The target is thioredoxin from Veillonellaceae.

Target sequence: MSAIIDVTSANFKEVVATNDKVTVVDFWAPWCGYCVRMMPVYDELAAALGDKVTLTKVNTDEQPELAQFFKIEILPTFAIFKNGEIVDRKIGFIPLEELKAAVEAHL

Starting minibinder: SEIQRFYRRMYKLLKKYKRILKRRGKKFAFLVYQIKQFLKMYRRLLRYLRKYGGRKRRKKRRLEILFSFFAVVIMRQIRRRVLR

Computed backbone of the complex, before any changes:
């Protein structure tokens, strides 16, 4: 079962901004080929990290204000949040082990 | 209303911090960028209120939720990095 949470303007504050856990946000779009190809990698990350982190995704076509506020210019961008602030970003199609290591560095 | 008065005060406060932080250099450039986006959203909210008078309540509520959220993110950074 995937625990990846769809985030919109309605729940971003609760899910990401006030979340005590390290939270990853996959900023993606349906037209983005690398975003689609990263979906199974992100599912594997969810399985590997379990309850240690909160994994989420934001559809930037539907949530342009969120993408703009965080200055997301390239898709996909995996933004790592700690205490409501971005502490790291990983951009593009990247291996699972690279994304996992980046997340674990902030645990 | 009391909520609108609170947001107006927040707008003025963050406009002040934008000036202060721009003078402090590149280390605050991203925070300044985020304050600019907040100020743009507040002006967008005011335009909706003036033009539609509340007839677009779903859009008004969406902007208010985002406005509240962006303020939390910005003020947390200011408290941690500026007021320490």
């Amino acid at each position: 079962m995937s625990a990846i949470i769809d985030v919109t303007s309605a729940n971003f504050k609760e899910v990401v901004a006030t979340n005590d856990k390290v939270t990853v946000v996959d900023f993606w779009a349906p037209w983005c080929g690398y975003c689609v190809r990263m979906m199974p990698v992100y599912d594997e990350l969810a399985a590997a990290l379990g309850d240690k982190v909160t994994l989420t995704k934001v559809n930037t076509d539907e949530q342009p204000e969120l993408a703009q506020f965080f200055k997301i210019e390239i898709l996909p961008t995996f933004a790592i949040f700690k205490n409501g602030e971005i502490v790291d970003r990983k951009i593009g199609f990247i291996p699972l082990e690279e994304l996992k290591a980046a997340v674990e560095a902030h645990l | 209303s009391e909520i609108q008065r609170f947001y107006r005060r927040m707008y003025k406060l963050l406009k002040k911090y934008k000036r202060i932080l721009k003078r402090r250099g590149k280390k605050f450039a991203f925070l300044v960028y985020q304050i600019k986006q907040f100020l743009k959203m507040y002006r967008r909210l005011l335009r909706y209120l003036r033009k539609y008078g509340g007839r677009k309540r779903r859009k008004k509520r969406r902007l208010e939720i985002l406005f509240s959220f962006f303020a939390v993110v910005i003020m947390r950074q200011i408290r941690r990095r500026v007021l320490r």

All structures here were computer-generated, and every effect on binding was predicted from them rather than measured.

## Round 1: position 77

The first swap was glutamine 77 to lysine, in the binder's third helix, where the glutamine lay against target Glu85. The consequence was weaker predicted binding, so the starting design remained the incumbent. The variant could not be placed reliably on the target. Lysine beside glutamate looks attractive on paper, and the contacts did not explain the loss.

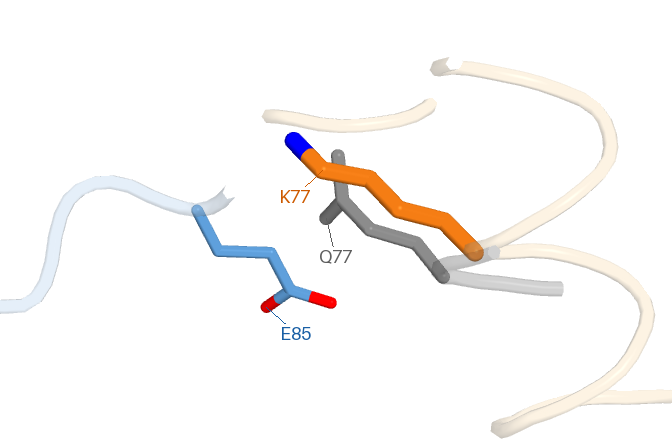
Glutamine 77 to lysine near target Glu85, with the old side chain gray, the new one orange and target residues blue. In every panel, a dashed line is a polar contact in that particular model; a bond that most other predictions lack is treated as absent in the text.

## Round 2: position 65

Next came isoleucine 65 to glutamine, also in helix 3, where the isoleucine only grazed target Ser9 and Ala10. The verdict was greatly improved predicted binding, and this became the incumbent. Gln65 rested against both residues and hydrogen-bonded to Ser9, while binder Ser68 and Val72 picked up target Lys13. An amide probably suited this polar loop better than a hydrocarbon.

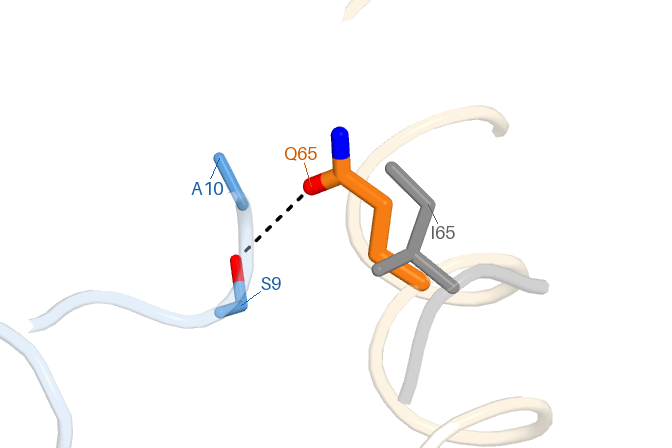
Isoleucine 65 to glutamine, with target Ser9 and Ala10.

## Round 3: position 68

Serine 68 to aspartate changed the helix 3 residue that hydrogen-bonded to target Lys13. For this swap, the model expected binding to fall, and serine stayed. Asp68 hardly reached the lysine, suggesting that the hydrogen bond's geometry mattered more than a complementary charge.

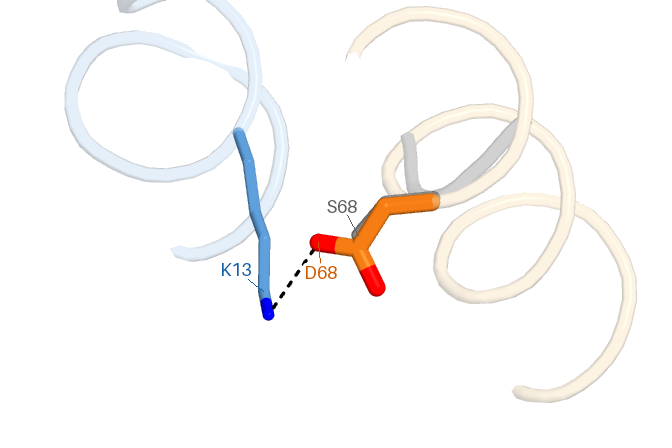
Serine 68 to aspartate, with target Lys13.

## Round 4: position 33

In helix 2, binder Tyr33 hydrogen-bonded to the backbone of target Gln68 and leaned on Lys71. Tyrosine 33 to aspartate was worth a look because it severely impaired predicted binding, and it was dropped. No dependable bound arrangement emerged. Aspartate was probably too short to replace either contact.

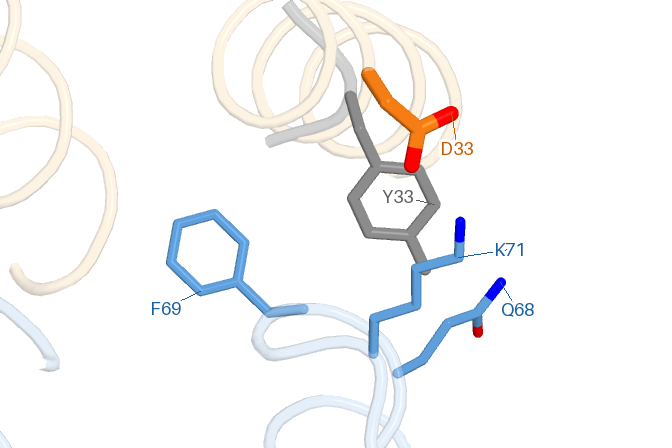
Tyrosine 33 to aspartate, laid onto the earlier design's pose, with target Gln68, Phe69 and Lys71.

## Round 5: position 37

Glutamine 37 to serine shortened a helix 2 residue that hydrogen-bonded to target Gln68 and lay against it and Phe69. With it introduced, we saw much looser predicted binding, so glutamine stayed. Ser37 still touched target Phe69 but lost Gln68, and binder Gln65 no longer nestled against target Ser9. Lost reach was the likely cause.

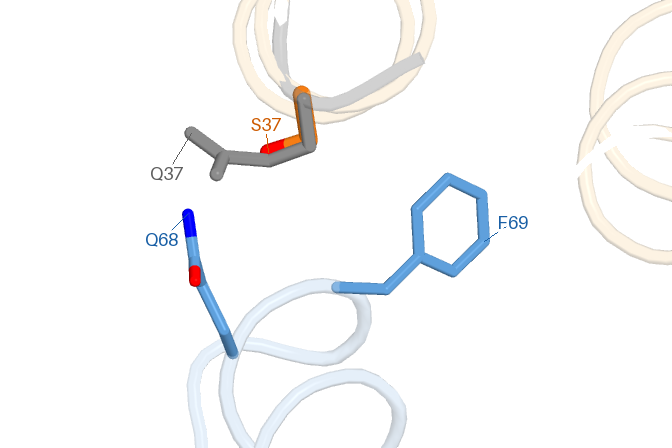
Glutamine 37 to serine, with target Gln68 and Phe69.

## Round 6: position 62

Binder Arg62, in helix 3, formed a salt bridge with target Glu65 and a hydrogen bond to the backbone of Glu62. The consequence of arginine 62 to lysine was roughly preserved predicted binding, and the incumbent stood. Lysine made both interactions, so either long, positive side chain seemed adequate.

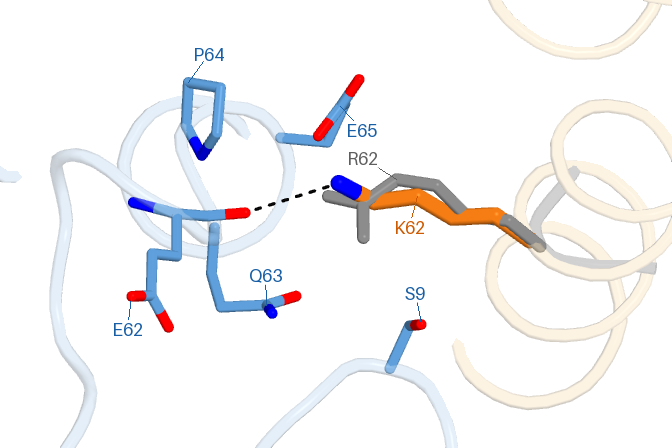
Arginine 62 to lysine, with target residues including Glu62 and Glu65.

## Round 7: position 33

Tyrosine 33 to isoleucine replaced the side chain that spanned target Lys71 and the Gln68 backbone. The verdict was sharply reduced predicted binding, and tyrosine stayed. The model found no convincing placement for the variant. Hydrophobicity alone apparently could not replace a long, flat side chain with a hydroxyl at its tip.

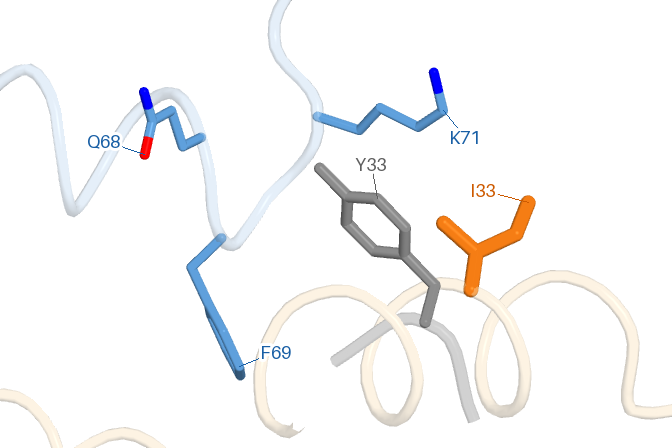
Tyrosine 33 to isoleucine, with target Gln68, Phe69 and Lys71.

## Round 8: position 33

Tyrosine 33 to glutamate altered the same contact with target Gln68 and Lys71. Here the model expected binding to fall steeply, and the incumbent was kept. The docking was again uncertain. Glutamate reaches further than aspartate, but all three replacements lacked tyrosine's ring and hydrogen-bond donor, which may explain their shared outcome.

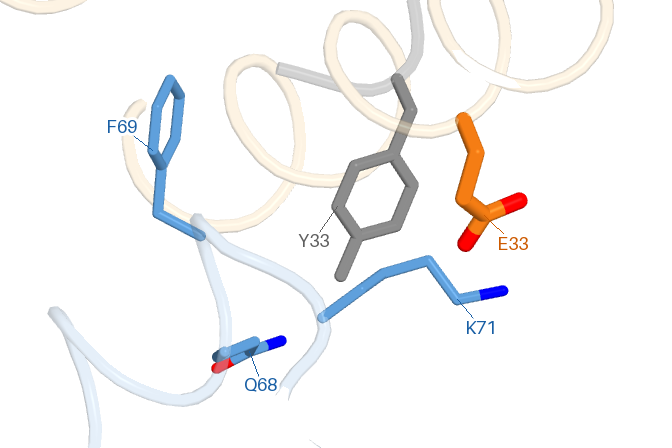
Tyrosine 33 to glutamate, with target Gln68, Phe69 and Lys71.

## Round 9: position 67

Binder Phe67, in helix 3, had no lasting contact with the target. Phenylalanine 67 to leucine deserved attention because it improved predicted binding, giving a new incumbent. Leucine also stayed off the target, and binder Gln37 stopped resting against target Gln68. These contacts did not explain the gain, though altered packing within the binder was a possibility.

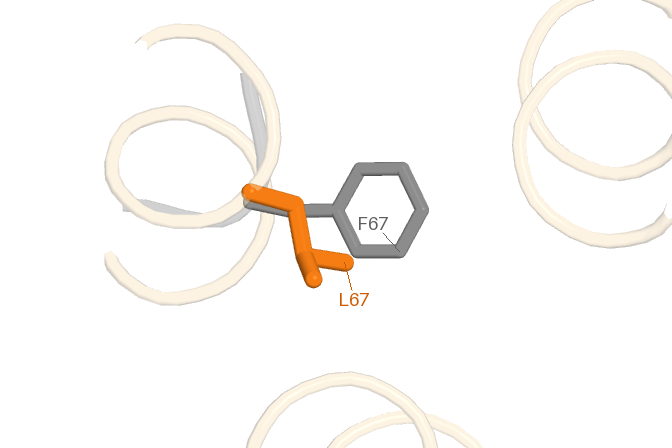
Phenylalanine 67 to leucine, with no target residue close enough to draw.

## Round 10: position 30

Phenylalanine 30 to methionine replaced a helix 2 ring that sat against target Phe70 and Lys71. Introducing it gave looser predicted binding, so phenylalanine stayed. Methionine touched the same partners, and binder Tyr33 added packing against target Gln68. A rigid ring may simply have covered this surface better than a flexible chain.

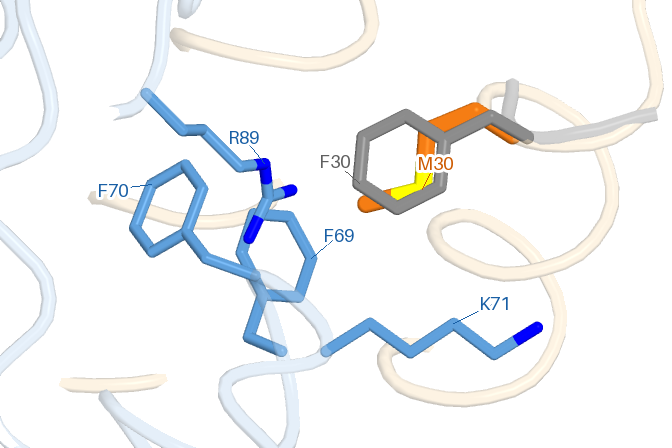
Phenylalanine 30 to methionine, with target Phe69, Phe70, Lys71 and Arg89.

## Round 11: position 69

The binder's Phe69, in helix 3, sat among the target's Phe12, Lys13, Leu66 and Phe69. The consequence of phenylalanine 69 to glutamine was greatly weakened predicted binding, and the swap was discarded. No trustworthy complex resulted. Burying a polar amide in this largely hydrophobic patch was probably costly.

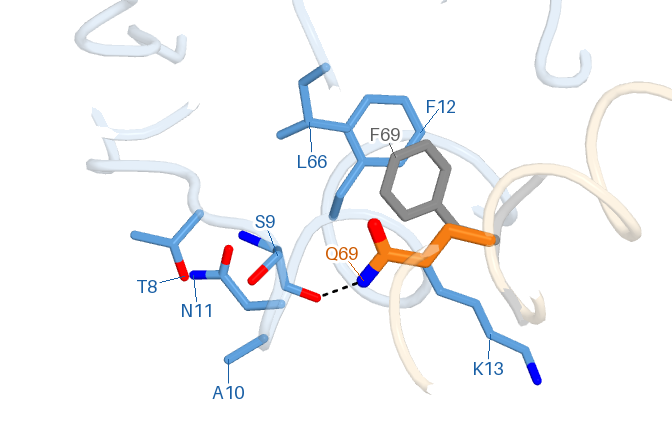
Phenylalanine 69 to glutamine, with target residues including Phe12, Lys13 and Leu66.

## Round 12: position 45

Leucine 45 to tyrosine changed a helix 2 residue that made no consistent target contact. The verdict was improved predicted binding, and the variant became the incumbent. Tyr45 did not engage the target either, while binder Val73 lost target Phe70 and binder Arg76 lost its hydrogen bond to the target's Ala17 backbone. The contacts left this gain unexplained.

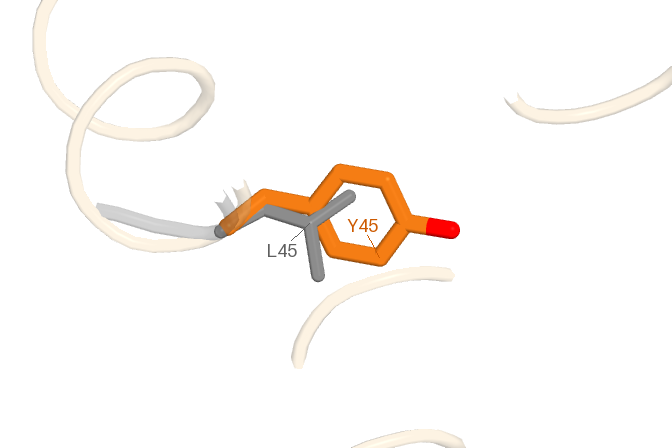
Leucine 45 to tyrosine, with no target residue near enough to show.

## Round 13: position 69

Phenylalanine 69 to isoleucine exchanged the binder's ring amid target Phe12, Lys13, Leu66 and Phe69 for a smaller, branched group. The model expected binding to rise, and the swap was carried forward. Ile69 kept the first three partners and traded target Phe69 for Ser9. Binder Leu66, Phe70 and Val73 gained contacts with target Leu66, Glu65 and Phe70, respectively. A compact hydrophobe probably let the helix settle more snugly.

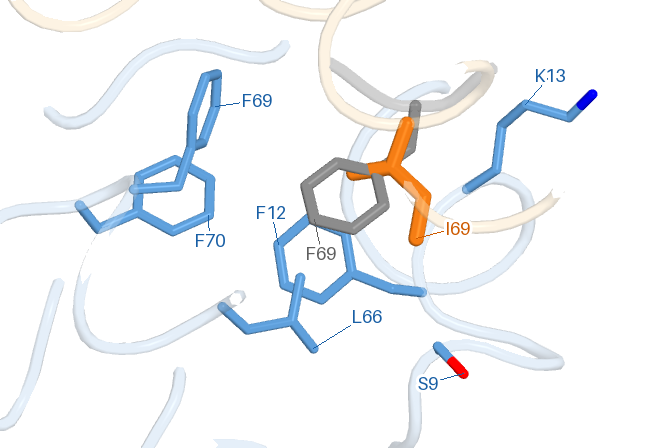
Phenylalanine 69 to isoleucine, with target residues including Ser9, Phe12, Lys13 and Leu66.

## Round 14: position 13

Leucine 13 to lysine put a charge in helix 1, where the leucine had no regular target partner. It was notable for leaving predicted binding about level, and the incumbent stood. The lysine likewise found no partner. Binder Tyr33 lost its packing against target Gln68, and binder Gln34 its hydrogen bond to the target's Phe69 backbone, apparently at little cost.

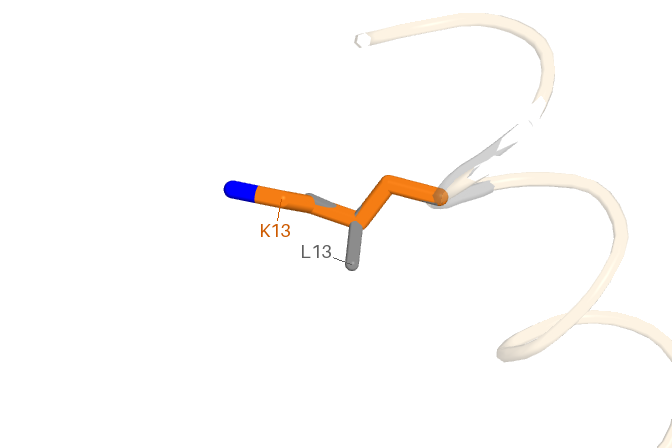
Leucine 13 to lysine, with no target residue within drawing range.

## Round 15: position 69

Isoleucine 69 to tryptophan enlarged the binder residue touching target Ser9, Phe12, Lys13 and Leu66. With it in place, we saw looser predicted binding, so isoleucine stayed. Tryptophan kept those partners and added target Phe69 and Phe70. However, binder Gln34 and Gln65 lost their hydrogen bonds, and the two chains' Leu66 residues parted. The bulky ring likely gained its contacts at its neighbors' expense.

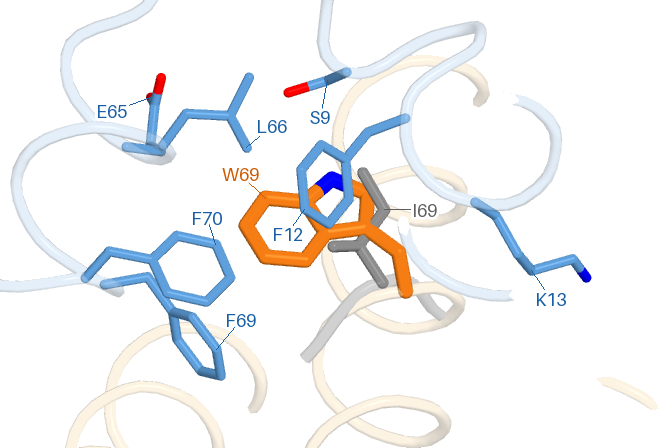
Isoleucine 69 to tryptophan, with target residues including Phe12, Leu66, Phe69 and Phe70.

## Round 16: position 73

Binder Val73, in helix 3, rested on target Phe69 and Phe70. The consequence of valine 73 to isoleucine was essentially preserved predicted binding, and valine was retained. Ile73 additionally reached target Ala17, but binder Tyr33 and Arg76 lost packing against target Gln68 and Asn83, respectively. The changes may have canceled out.

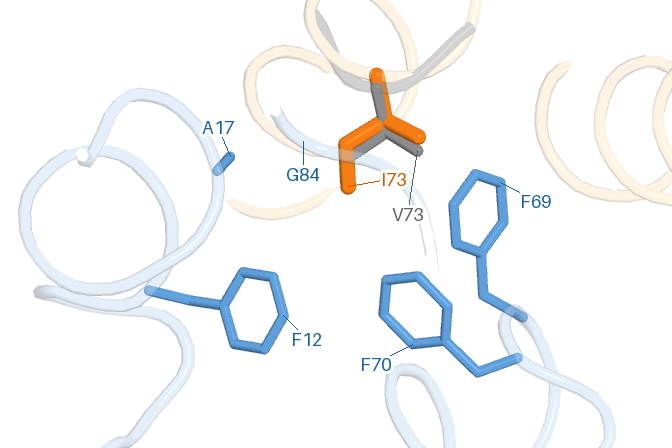
Valine 73 to isoleucine, with target residues including Ala17, Phe69 and Phe70.

## Round 17: position 66

Leucine 66 to tyrosine changed a helix 3 residue lying against target Ser9, Glu65 and Leu66. The verdict was practically unchanged predicted binding, so the incumbent stayed. Tyrosine kept those contacts and hydrogen-bonded to target Gln63 and Glu65. Binder Tyr33, Phe70 and Arg76 each lost some packing, which plausibly offset the new bonds.

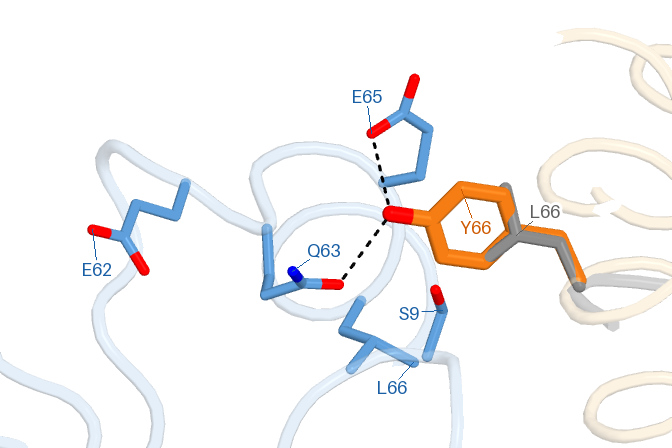
Leucine 66 to tyrosine, with target residues including Ser9, Gln63, Glu65 and Leu66.

## Round 18: position 74

Isoleucine 74 to phenylalanine placed a ring in helix 3 where the isoleucine touched target Phe69. The model expected binding to fall sharply, and the swap was dropped. Phe74 held no stable target contact, binder Phe30 lost target Lys71, and binder Phe70 lost target Glu65. The ring probably did not fit the space that isoleucine had filled.

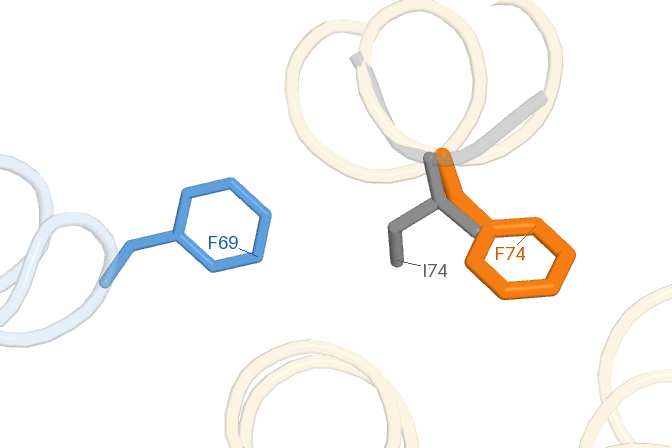
Isoleucine 74 to phenylalanine, with target Phe69.

## The final design and what the predictions favored

The best design was the incumbent from round 13, carrying leucine 45 to tyrosine, isoleucine 65 to glutamine, phenylalanine 67 to leucine and phenylalanine 69 to isoleucine. Its predicted binding was far better than the start's, with a confidently modeled interface.

Final sequence: SEIQRFYRRMYKLLKKYKRILKRRGKKFAFLVYQIKQFLKMYRRYLRYLRKYGGRKRRKKRRLEQLLSIFAVVIMRQIRRRVLR

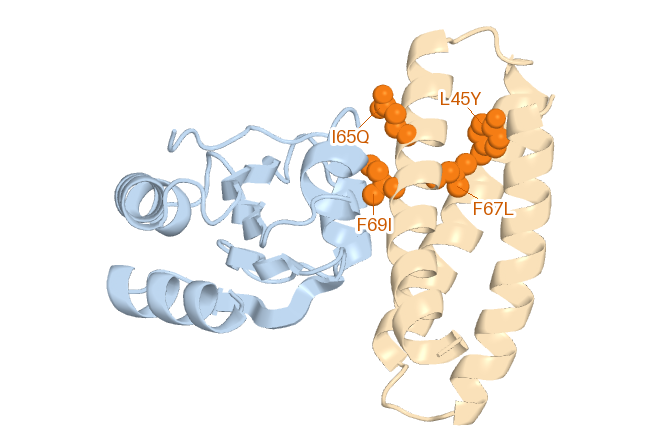
The whole final complex, with the target pale blue, the binder pale orange and side chains that differ from the start as orange spheres.

The predictions favored closely fitted hydrophobic side chains over the target's Phe12, Leu66, Phe69 and Phe70. On the binder, that meant isoleucine at 69 and 74, valine or isoleucine at 73, and phenylalanine at 30, with either leucine or tyrosine tolerated at 66.

Around that patch, they favored polar groups with suitable reach: binder Tyr33 and Gln37 near target Gln68, Gln65 for target Ser9, Ser68 for target Lys13, and arginine or lysine at 62 for target Glu65. Binder Tyr45 and Leu67 helped without steadily touching the target, for reasons that remained unclear.

The changes to avoid, by these predictions, were replacing binder Tyr33, shortening Gln37, putting glutamine or tryptophan at 69, and enlarging 74 to phenylalanine. Aspartate at 68 and lysine at 77 also fared worse, despite opposite charges nearby on the target. Extra contacts at one position brought no predicted gain when they cost contacts elsewhere.